The target is an ADF-H domain-containing protein from Allomyces macrogynus.

Target sequence: MVWNALMYTAIKPELVDQYRELGKPDSPAVAIVVHWTDAGTFESVPVTTLDESTLPHNGCAYIVTRGGKNGDVFLTWTPPVAYERTRAAYLEHAPQLSGWLECYTPKLSRHVASTAKEALMLLL

Starting minibinder: NPPASEKTIDEFKKRLEELLKGPPDPAAMKKLLDDDDKKLSDEDIDRILDHARELEREFEGNPELKNNVRKAKIFQDALEARRAARNQ

Backbone model:
Amino acid sequence: MVWNALMYTAIKPELVDQYRELGKPDSPAVAIVVHWTDAGTFESVPVTTLDESTLPHNGCAYIVTRGGKNGDVFLTWTPPVAYERTRAAYLEHAPQLSGWLECYTPKLSRHVASTAKEALMLLL
Amino acid sequence: NPPASEKTIDEFKKRLEELLKGPPDPAAMKKLLDDDDKKLSDEDIDRILDHARELEREFEGNPELKNNVRKAKIFQDALEARRAARNQ
């Protein structure tokens, strides 16, 4: 409920800018990590490392990559140790957040992963 | 793409207006962008972009419509990005 009510705040110029920069050949970032803040907004952080350390060990996130083996990927990371309510919320909101990025690149695909092996196989 | 009919252009302008004045709907925005990219020439796209800028200016006159301004900017940026990609 709270996440749906924040739909306009989820259209953050920073995420869109980071996504466009991620697609450039000279980008220092290899992924964007997106998570919900306690204030009920999404925070997006470009990262320069994509391995198991990139994946939150005790919480959910969205992980966005471009130009890997599976093309452009919007991954919902829902490890089993995360609270079920949190996992459900990240899954529910994934289409809305990915939808704005799909406006720029229509082939962006959504995926779900609960283990690091599965996640990295999709992202790399 | 060959030039679209004036009826087609008017229809796309109406769809854009409804999209930008309505609630946020990324699926609807994506579909309109897909249709513009598929069906419109570069000159037709310029006409749609001009209309989007006109709507943006109308929204900017009303501080309650800040989110409509954001949608108008997203549409413009996305359509330009898609046109650039199809011309590469």

All structures and binding outcomes here are computed predictions, and none has been measured.

Q: In the binder's helix 2, Met29 rests against target Trp100 and Cys103, and Leu33 against that same cysteine. What comes of Met29 to Leu with Leu33 to Gln?

A: A large predicted loss, so the starting design remains the running best. The variant has no reliable bound structure. Leucine branches where methionine is flexible, and glutamine brings a polar amide to a hydrophobic contact, so either could be responsible.

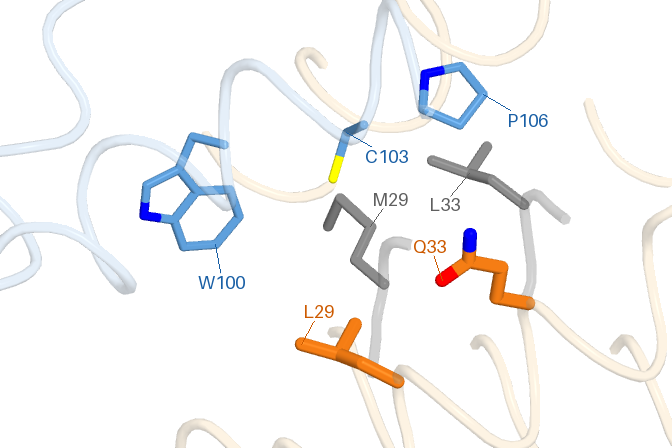
Met29 to Leu and Leu33 to Gln, overlaid on the earlier pose near target Trp100, Cys103 and Pro106, with old side chains gray, new ones orange and target residues blue. Dashes in these pictures mark polar contacts in a single prediction; some don't hold up in repeat predictions, and the text doesn't count them.

Q: The binder's loop residue Asp25 grazes target Trp100, while Pro26 in helix 2 lies against target Gln96, Gly99 and Trp100. How does Asp25 to Trp with Pro26 to Met fare?

A: It ranks far worse, and its position on the target is uncertain. Both side chains grow, and losing proline's rigid ring may also loosen this end of the helix.

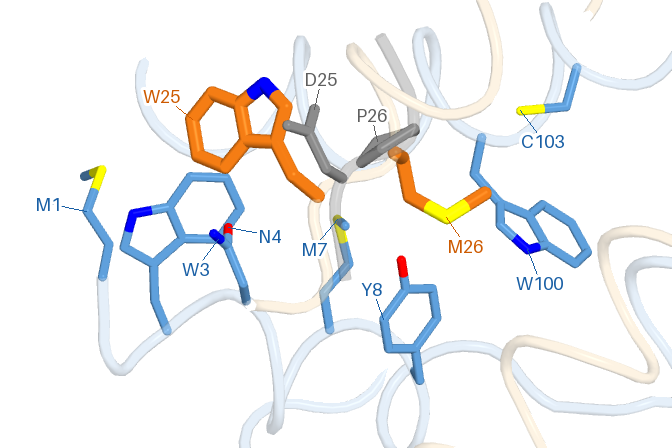
Asp25 to Trp and Pro26 to Met, with target residues including Met7, Tyr8 and Trp100.

Q: In binder helix 4, Arg70 brushes target Tyr8. Arg82 hydrogen-bonds to the backbone of target Glu102 and Cys103 and leans on Pro106. What about Arg70 to Leu with Arg82 to Gln?

A: Predicted affinity falls sharply, and no clear docking emerges. Shorter, neutral glutamine may be unable to replace arginine's backbone hydrogen bonds, though Leu70 could share the blame.

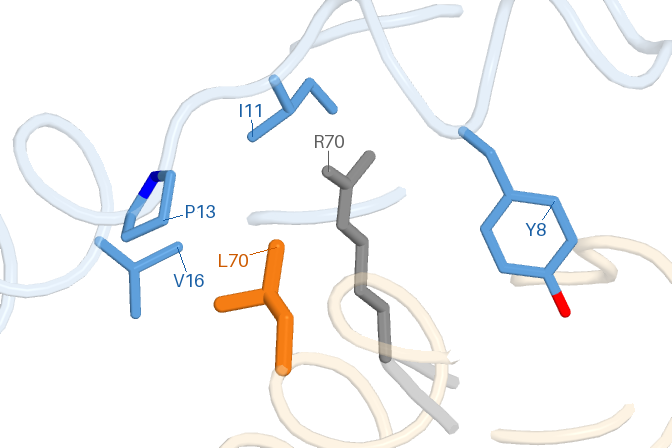
Arg70 to Leu, with target Tyr8, Ile11, Pro13 and Val16.

Q: Pro24, in a binder loop, sits against target Tyr8. What does Pro24 to Tyr do on its own?

A: It is predicted to weaken binding greatly, leaving no trustworthy model of the complex. Two aromatic rings can stack well, but this spot probably lacks room for such a large side chain.

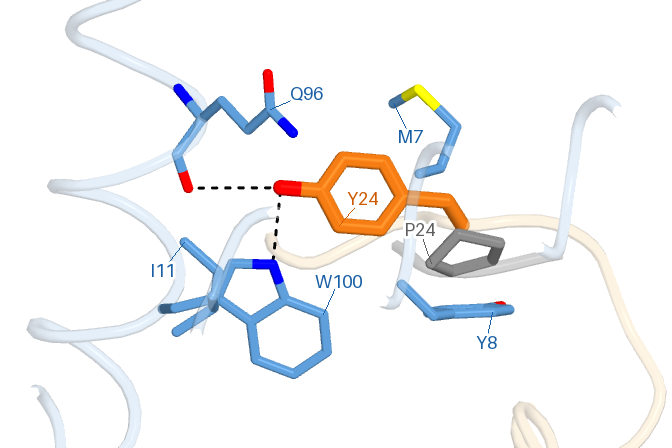
Pro24 to Tyr, with target Met7, Tyr8, Ile11, Gln96 and Trp100.

Q: Binder Met29 touches target Trp100 and Cys103, and Asp77 in helix 4 meets target Tyr104. How does Met29 to Leu do alongside Asp77 to Glu?

A: The predicted effect is strongly negative, with no dependable placement. Leu29 has now appeared in two poor variants, which casts suspicion on it without isolating it. The longer acid at 77 might also crowd the tyrosine.

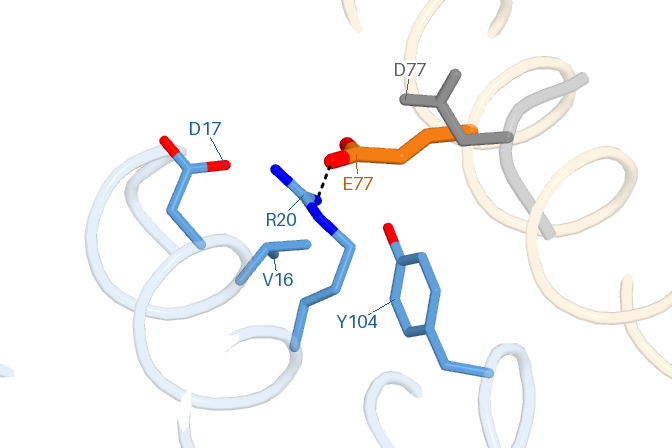
Asp77 to Glu, with target Val16, Asp17, Arg20 and Tyr104.

Q: Binder Pro24 contacts target Tyr8, and Ile74 in helix 4 nestles against target Ile11 and Trp100. What follows from Pro24 to Ala with Ile74 to Thr?

A: Predicted binding is essentially unchanged, and the starting design stays the running best. Ala24 now touches target Asn4 instead, while Thr74 keeps Trp100 but lets go of Ile11. A small residue seems acceptable at 24, and threonine may preserve enough of isoleucine's branched shape.

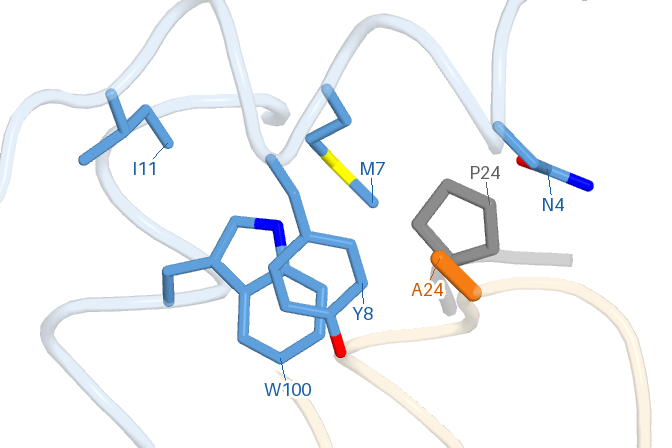
Pro24 to Ala, with target Asn4, Met7, Tyr8, Ile11 and Trp100.

Q: Asn67, in binder helix 4, only skims target Tyr8, whereas Arg82 bonds to the backbone of target Glu102 and Cys103. What happens with Asn67 to Ala and Arg82 to Met?

A: The pair ranks far worse and cannot be placed with confidence. Methionine keeps much of arginine's length but has no side-chain hydrogen-bond donor, making 82 the likelier culprit.

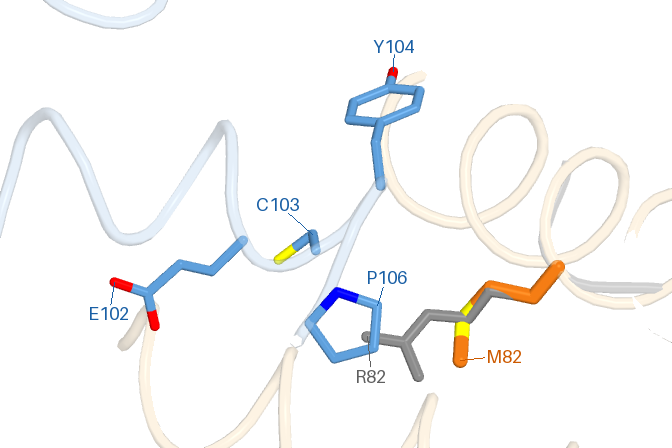
Arg82 to Met, overlaid on the earlier pose, with target Glu102, Cys103, Tyr104 and Pro106.

Q: Binder Asn67 lightly touches target Tyr8, and Ile74 lies on target Ile11 and Trp100. What is the effect of Asn67 to Asp with Ile74 to Asp?

A: A steep predicted loss, with no convincing bound arrangement. Burying a charge between hydrophobic side chains is costly, which points to Asp74. This round says little about Asp67 itself.

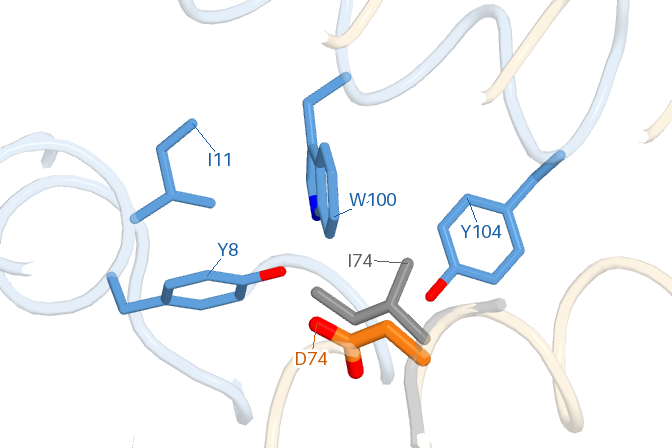
Ile74 to Asp, with target Tyr8, Ile11, Trp100 and Tyr104.

Q: Binder Leu33 presses against target Cys103. How does Leu33 to Thr fare alone?

A: Predicted affinity falls, clearly though less steeply than in the earlier losses, and the binding position is unresolved. Threonine is shorter, more polar and less at home in a helix, so it probably covers the cysteine poorly.

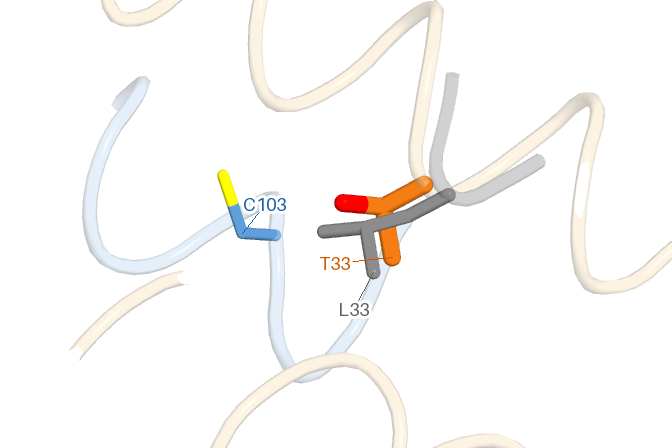
Leu33 to Thr, with target Cys103.

Q: With binder Leu33 on target Cys103 and Asn67 at the edge of target Tyr8, what do Leu33 to Trp and Asn67 to Met bring?

A: They are predicted to weaken binding severely, and no credible complex forms in the model. Met67 may contribute, but together with the glutamine and threonine variants, this suggests that 33 needs leucine's size as well as its hydrophobicity.

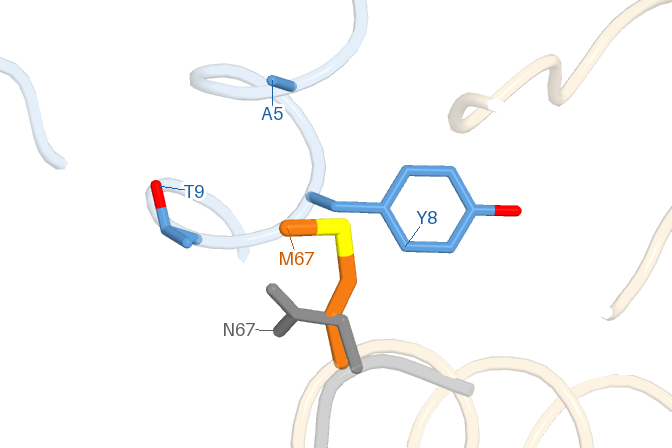
Asn67 to Met, with target Ala5, Tyr8 and Thr9.

Q: Binder Arg70 makes glancing contact with target Tyr8, and Ala78 in helix 4 tucks against target Cys103 and Tyr104. What about Arg70 to Glu with Ala78 to Arg?

A: This variant ranks far worse, with its docking in doubt. A long, charged side chain may not fit where alanine's methyl group sits, and the charge reversal at 70 could add to the cost.

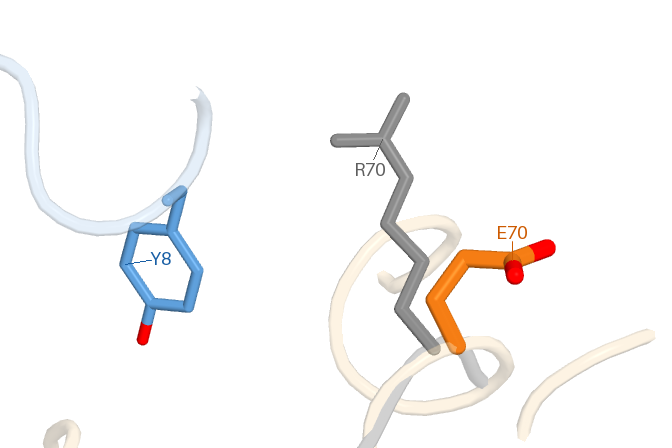
Arg70 to Glu, overlaid on the earlier pose, with target Tyr8.

Q: Binder Pro24 rests on target Tyr8, which Asn67 just reaches. How do Pro24 to Phe and Asn67 to Gln work out?

A: The predicted effect is heavily negative, and the model offers no firm placement. Phenylalanine echoes the earlier tyrosine, suggesting that aromatic bulk at 24 is the trouble, although Gln67 cannot be cleared.

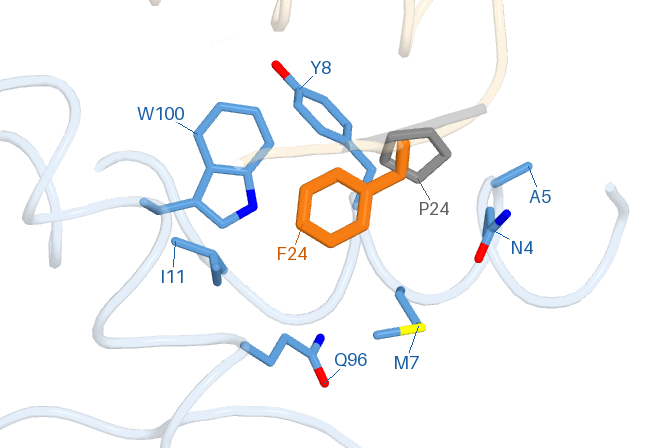
Pro24 to Phe, with target residues including Met7, Tyr8, Ile11 and Trp100.

Q: Binder Pro26 fits against target Gln96, Gly99 and Trp100, and Asp77 against target Tyr104. What results from Pro26 to Lys with Asp77 to Leu?

A: Predicted affinity drops a long way, with no reliable structure to inspect. Like methionine before it, lysine swaps a compact ring for a long, flexible chain. Leucine at 77 may separately be too bulky or too nonpolar.

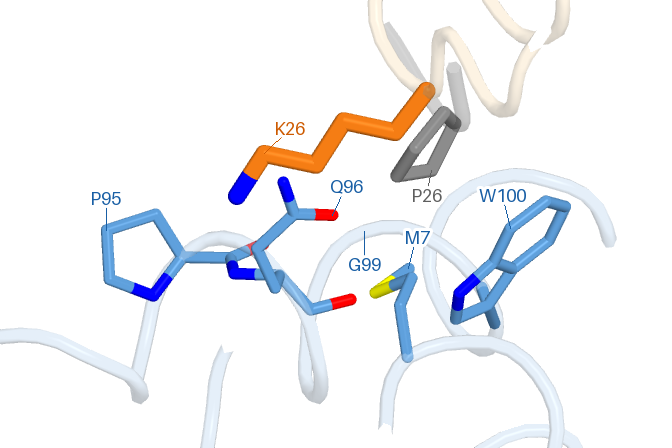
Pro26 to Lys, overlaid on the earlier pose, with target residues including Gln96, Gly99 and Trp100.

Q: Binder Ala78 abuts target Cys103 and Tyr104, while Arg82 hydrogen-bonds to the backbone of target Glu102 and Cys103. What do Ala78 to Trp and Arg82 to Ile do?

A: They give a large predicted loss and an uncertain binding position. Tryptophan probably overfills the space at 78, and isoleucine cannot supply arginine's hydrogen bonds. Either might be enough.

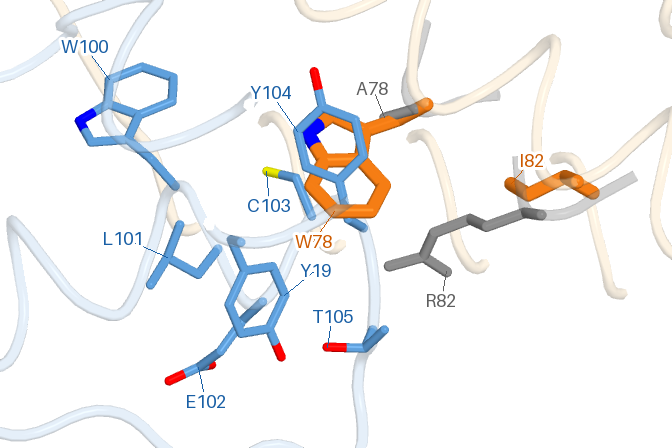
Ala78 to Trp and Arg82 to Ile, with target residues including Trp100, Glu102, Cys103 and Tyr104.

Q: Binder Asp77 lies against target Tyr104. What does Asp77 to Ser do by itself?

A: It is predicted to strengthen binding, and this variant becomes the running best. Ser77 keeps the contact with Tyr104 and adds a hydrogen bond to it, while binder Lys71 now touches target Trp100. A small hydroxyl side chain may let helix 4 settle closer, which would also fit the poor showing of the variants with the larger glutamate and leucine.

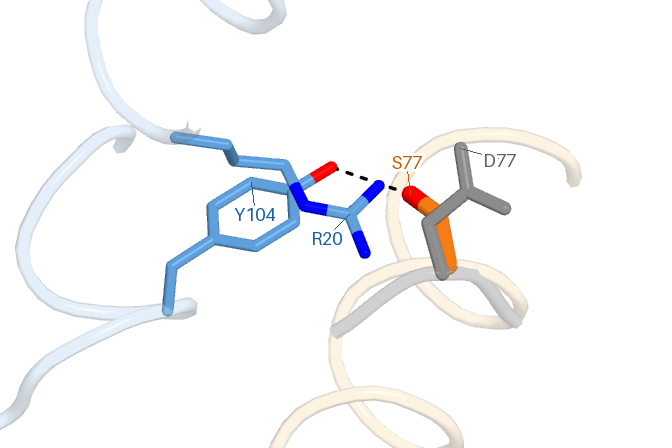
Asp77 to Ser, with target Arg20 and Tyr104.

Q: Lys30, in binder helix 2, lies along target Glu102 and Pro106, and Ala81 in helix 4 barely reaches target Arg20 and Tyr104. What happens when Lys30 to Val and Ala81 to Asp join Ser77?

A: A large predicted gain, and both substitutions are carried into the running best. Asp81 forms a salt bridge with target Arg20, and Val30 keeps Glu102 while trading Pro106 for Cys103. Elsewhere, binder Ile74 picks up target Cys103, Ser77 meets Arg20, and Pro26 loses Gln96. The charge pair and the extra hydrophobic cover on the cysteine are both plausible causes, and this round cannot separate them.

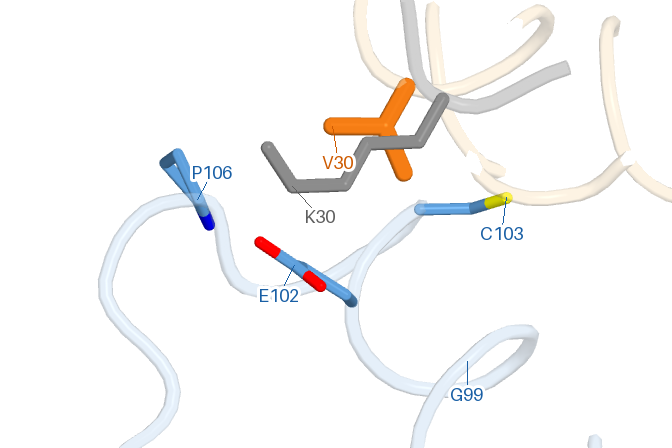
Lys30 to Val, with target Gly99, Glu102, Cys103 and Pro106.

Q: In the running best, Leu55 in binder helix 3 has no lasting contact with the target, and Asn67 now rests on target Tyr8. How do Leu55 to Ile and Asn67 to Asp fare?

A: The pair ranks better and joins the running best. Asp67 lies against target Leu6 and Met7 and hydrogen-bonds to the backbone of Met7 and Tyr8, plausibly because a short carboxylate is a good acceptor for exposed backbone NH groups. Ile55 still makes no steady contact, so the interface cannot explain any part it plays. Asp67 also appeared in a large predicted loss earlier, but on the starting design and paired with Asp74.

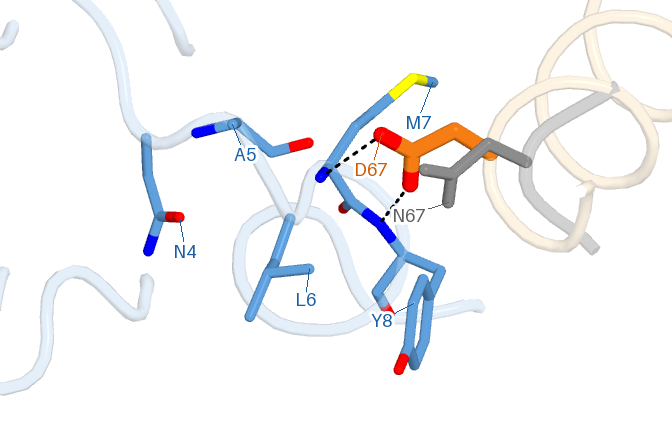
Asn67 to Asp, with target Asn4, Ala5, Leu6, Met7 and Tyr8.

Q: Binder Arg70 now lies across target Met7, Tyr8 and Pro13 and hydrogen-bonds to the backbone of Tyr8 and Ile11. What does Arg70 to Lys do?

A: Predicted affinity falls, so the running best keeps its arginine. Lys70 only grazes target Tyr8, Thr9 and Ile11, and the hydrogen bonds are gone. Since the charge is the same, what counts is probably arginine's flat guanidinium group, which can bridge several backbone oxygens.

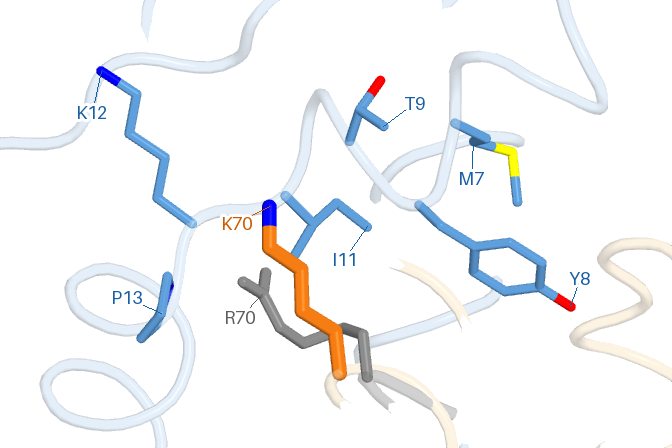
Arg70 to Lys, with target Met7, Tyr8, Thr9, Ile11, Lys12 and Pro13.

The best design overall carries Lys30 to Val, Leu55 to Ile, Asn67 to Asp, Asp77 to Ser and Ala81 to Asp. It ranks far better than the start, and its interface is modelled with confidence.

Final sequence: NPPASEKTIDEFKKRLEELLKGPPDPAAMVKLLDDDDKKLSDEDIDRILDHAREIEREFEGNPELKDNVRKAKIFQSALEDRRAARNQ

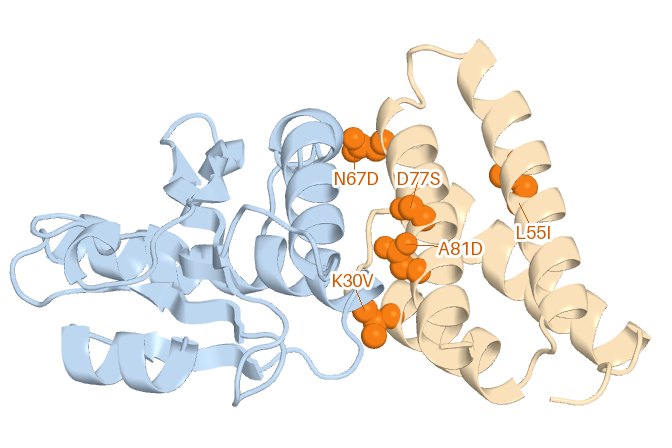
The final complex, with the target pale blue, the binder pale orange and the side chains that differ from the start shown as orange spheres.

For this target, the predictions favor a closely fitted, mostly hydrophobic cover over the helix bearing Trp100, Cys103 and Tyr104. The binder supplies it with compact prolines at 24 and 26, Met29, Val30, Leu33, Ile74 and a small Ala78, helped by Lys71 against target Trp100.

Around that patch, they favor polar groups with specific partners. Binder Ser77 offers a small hydroxyl to target Tyr104, and Asp81 an acid to target Arg20. Binder Asp67 and Arg70 hydrogen-bond to the target's backbone at Met7, Tyr8 and Ile11, and Arg82 does so at Glu102 and Cys103.

The predictions argue against an aromatic ring at binder position 24, threonine at 33 and lysine in place of Arg70. With less certainty, because the substitutions came in pairs, they also discourage long or bulky residues at 26, 77 and 78, leucine at 29, glutamine or tryptophan at 33, a charge at 74, and giving up Arg82.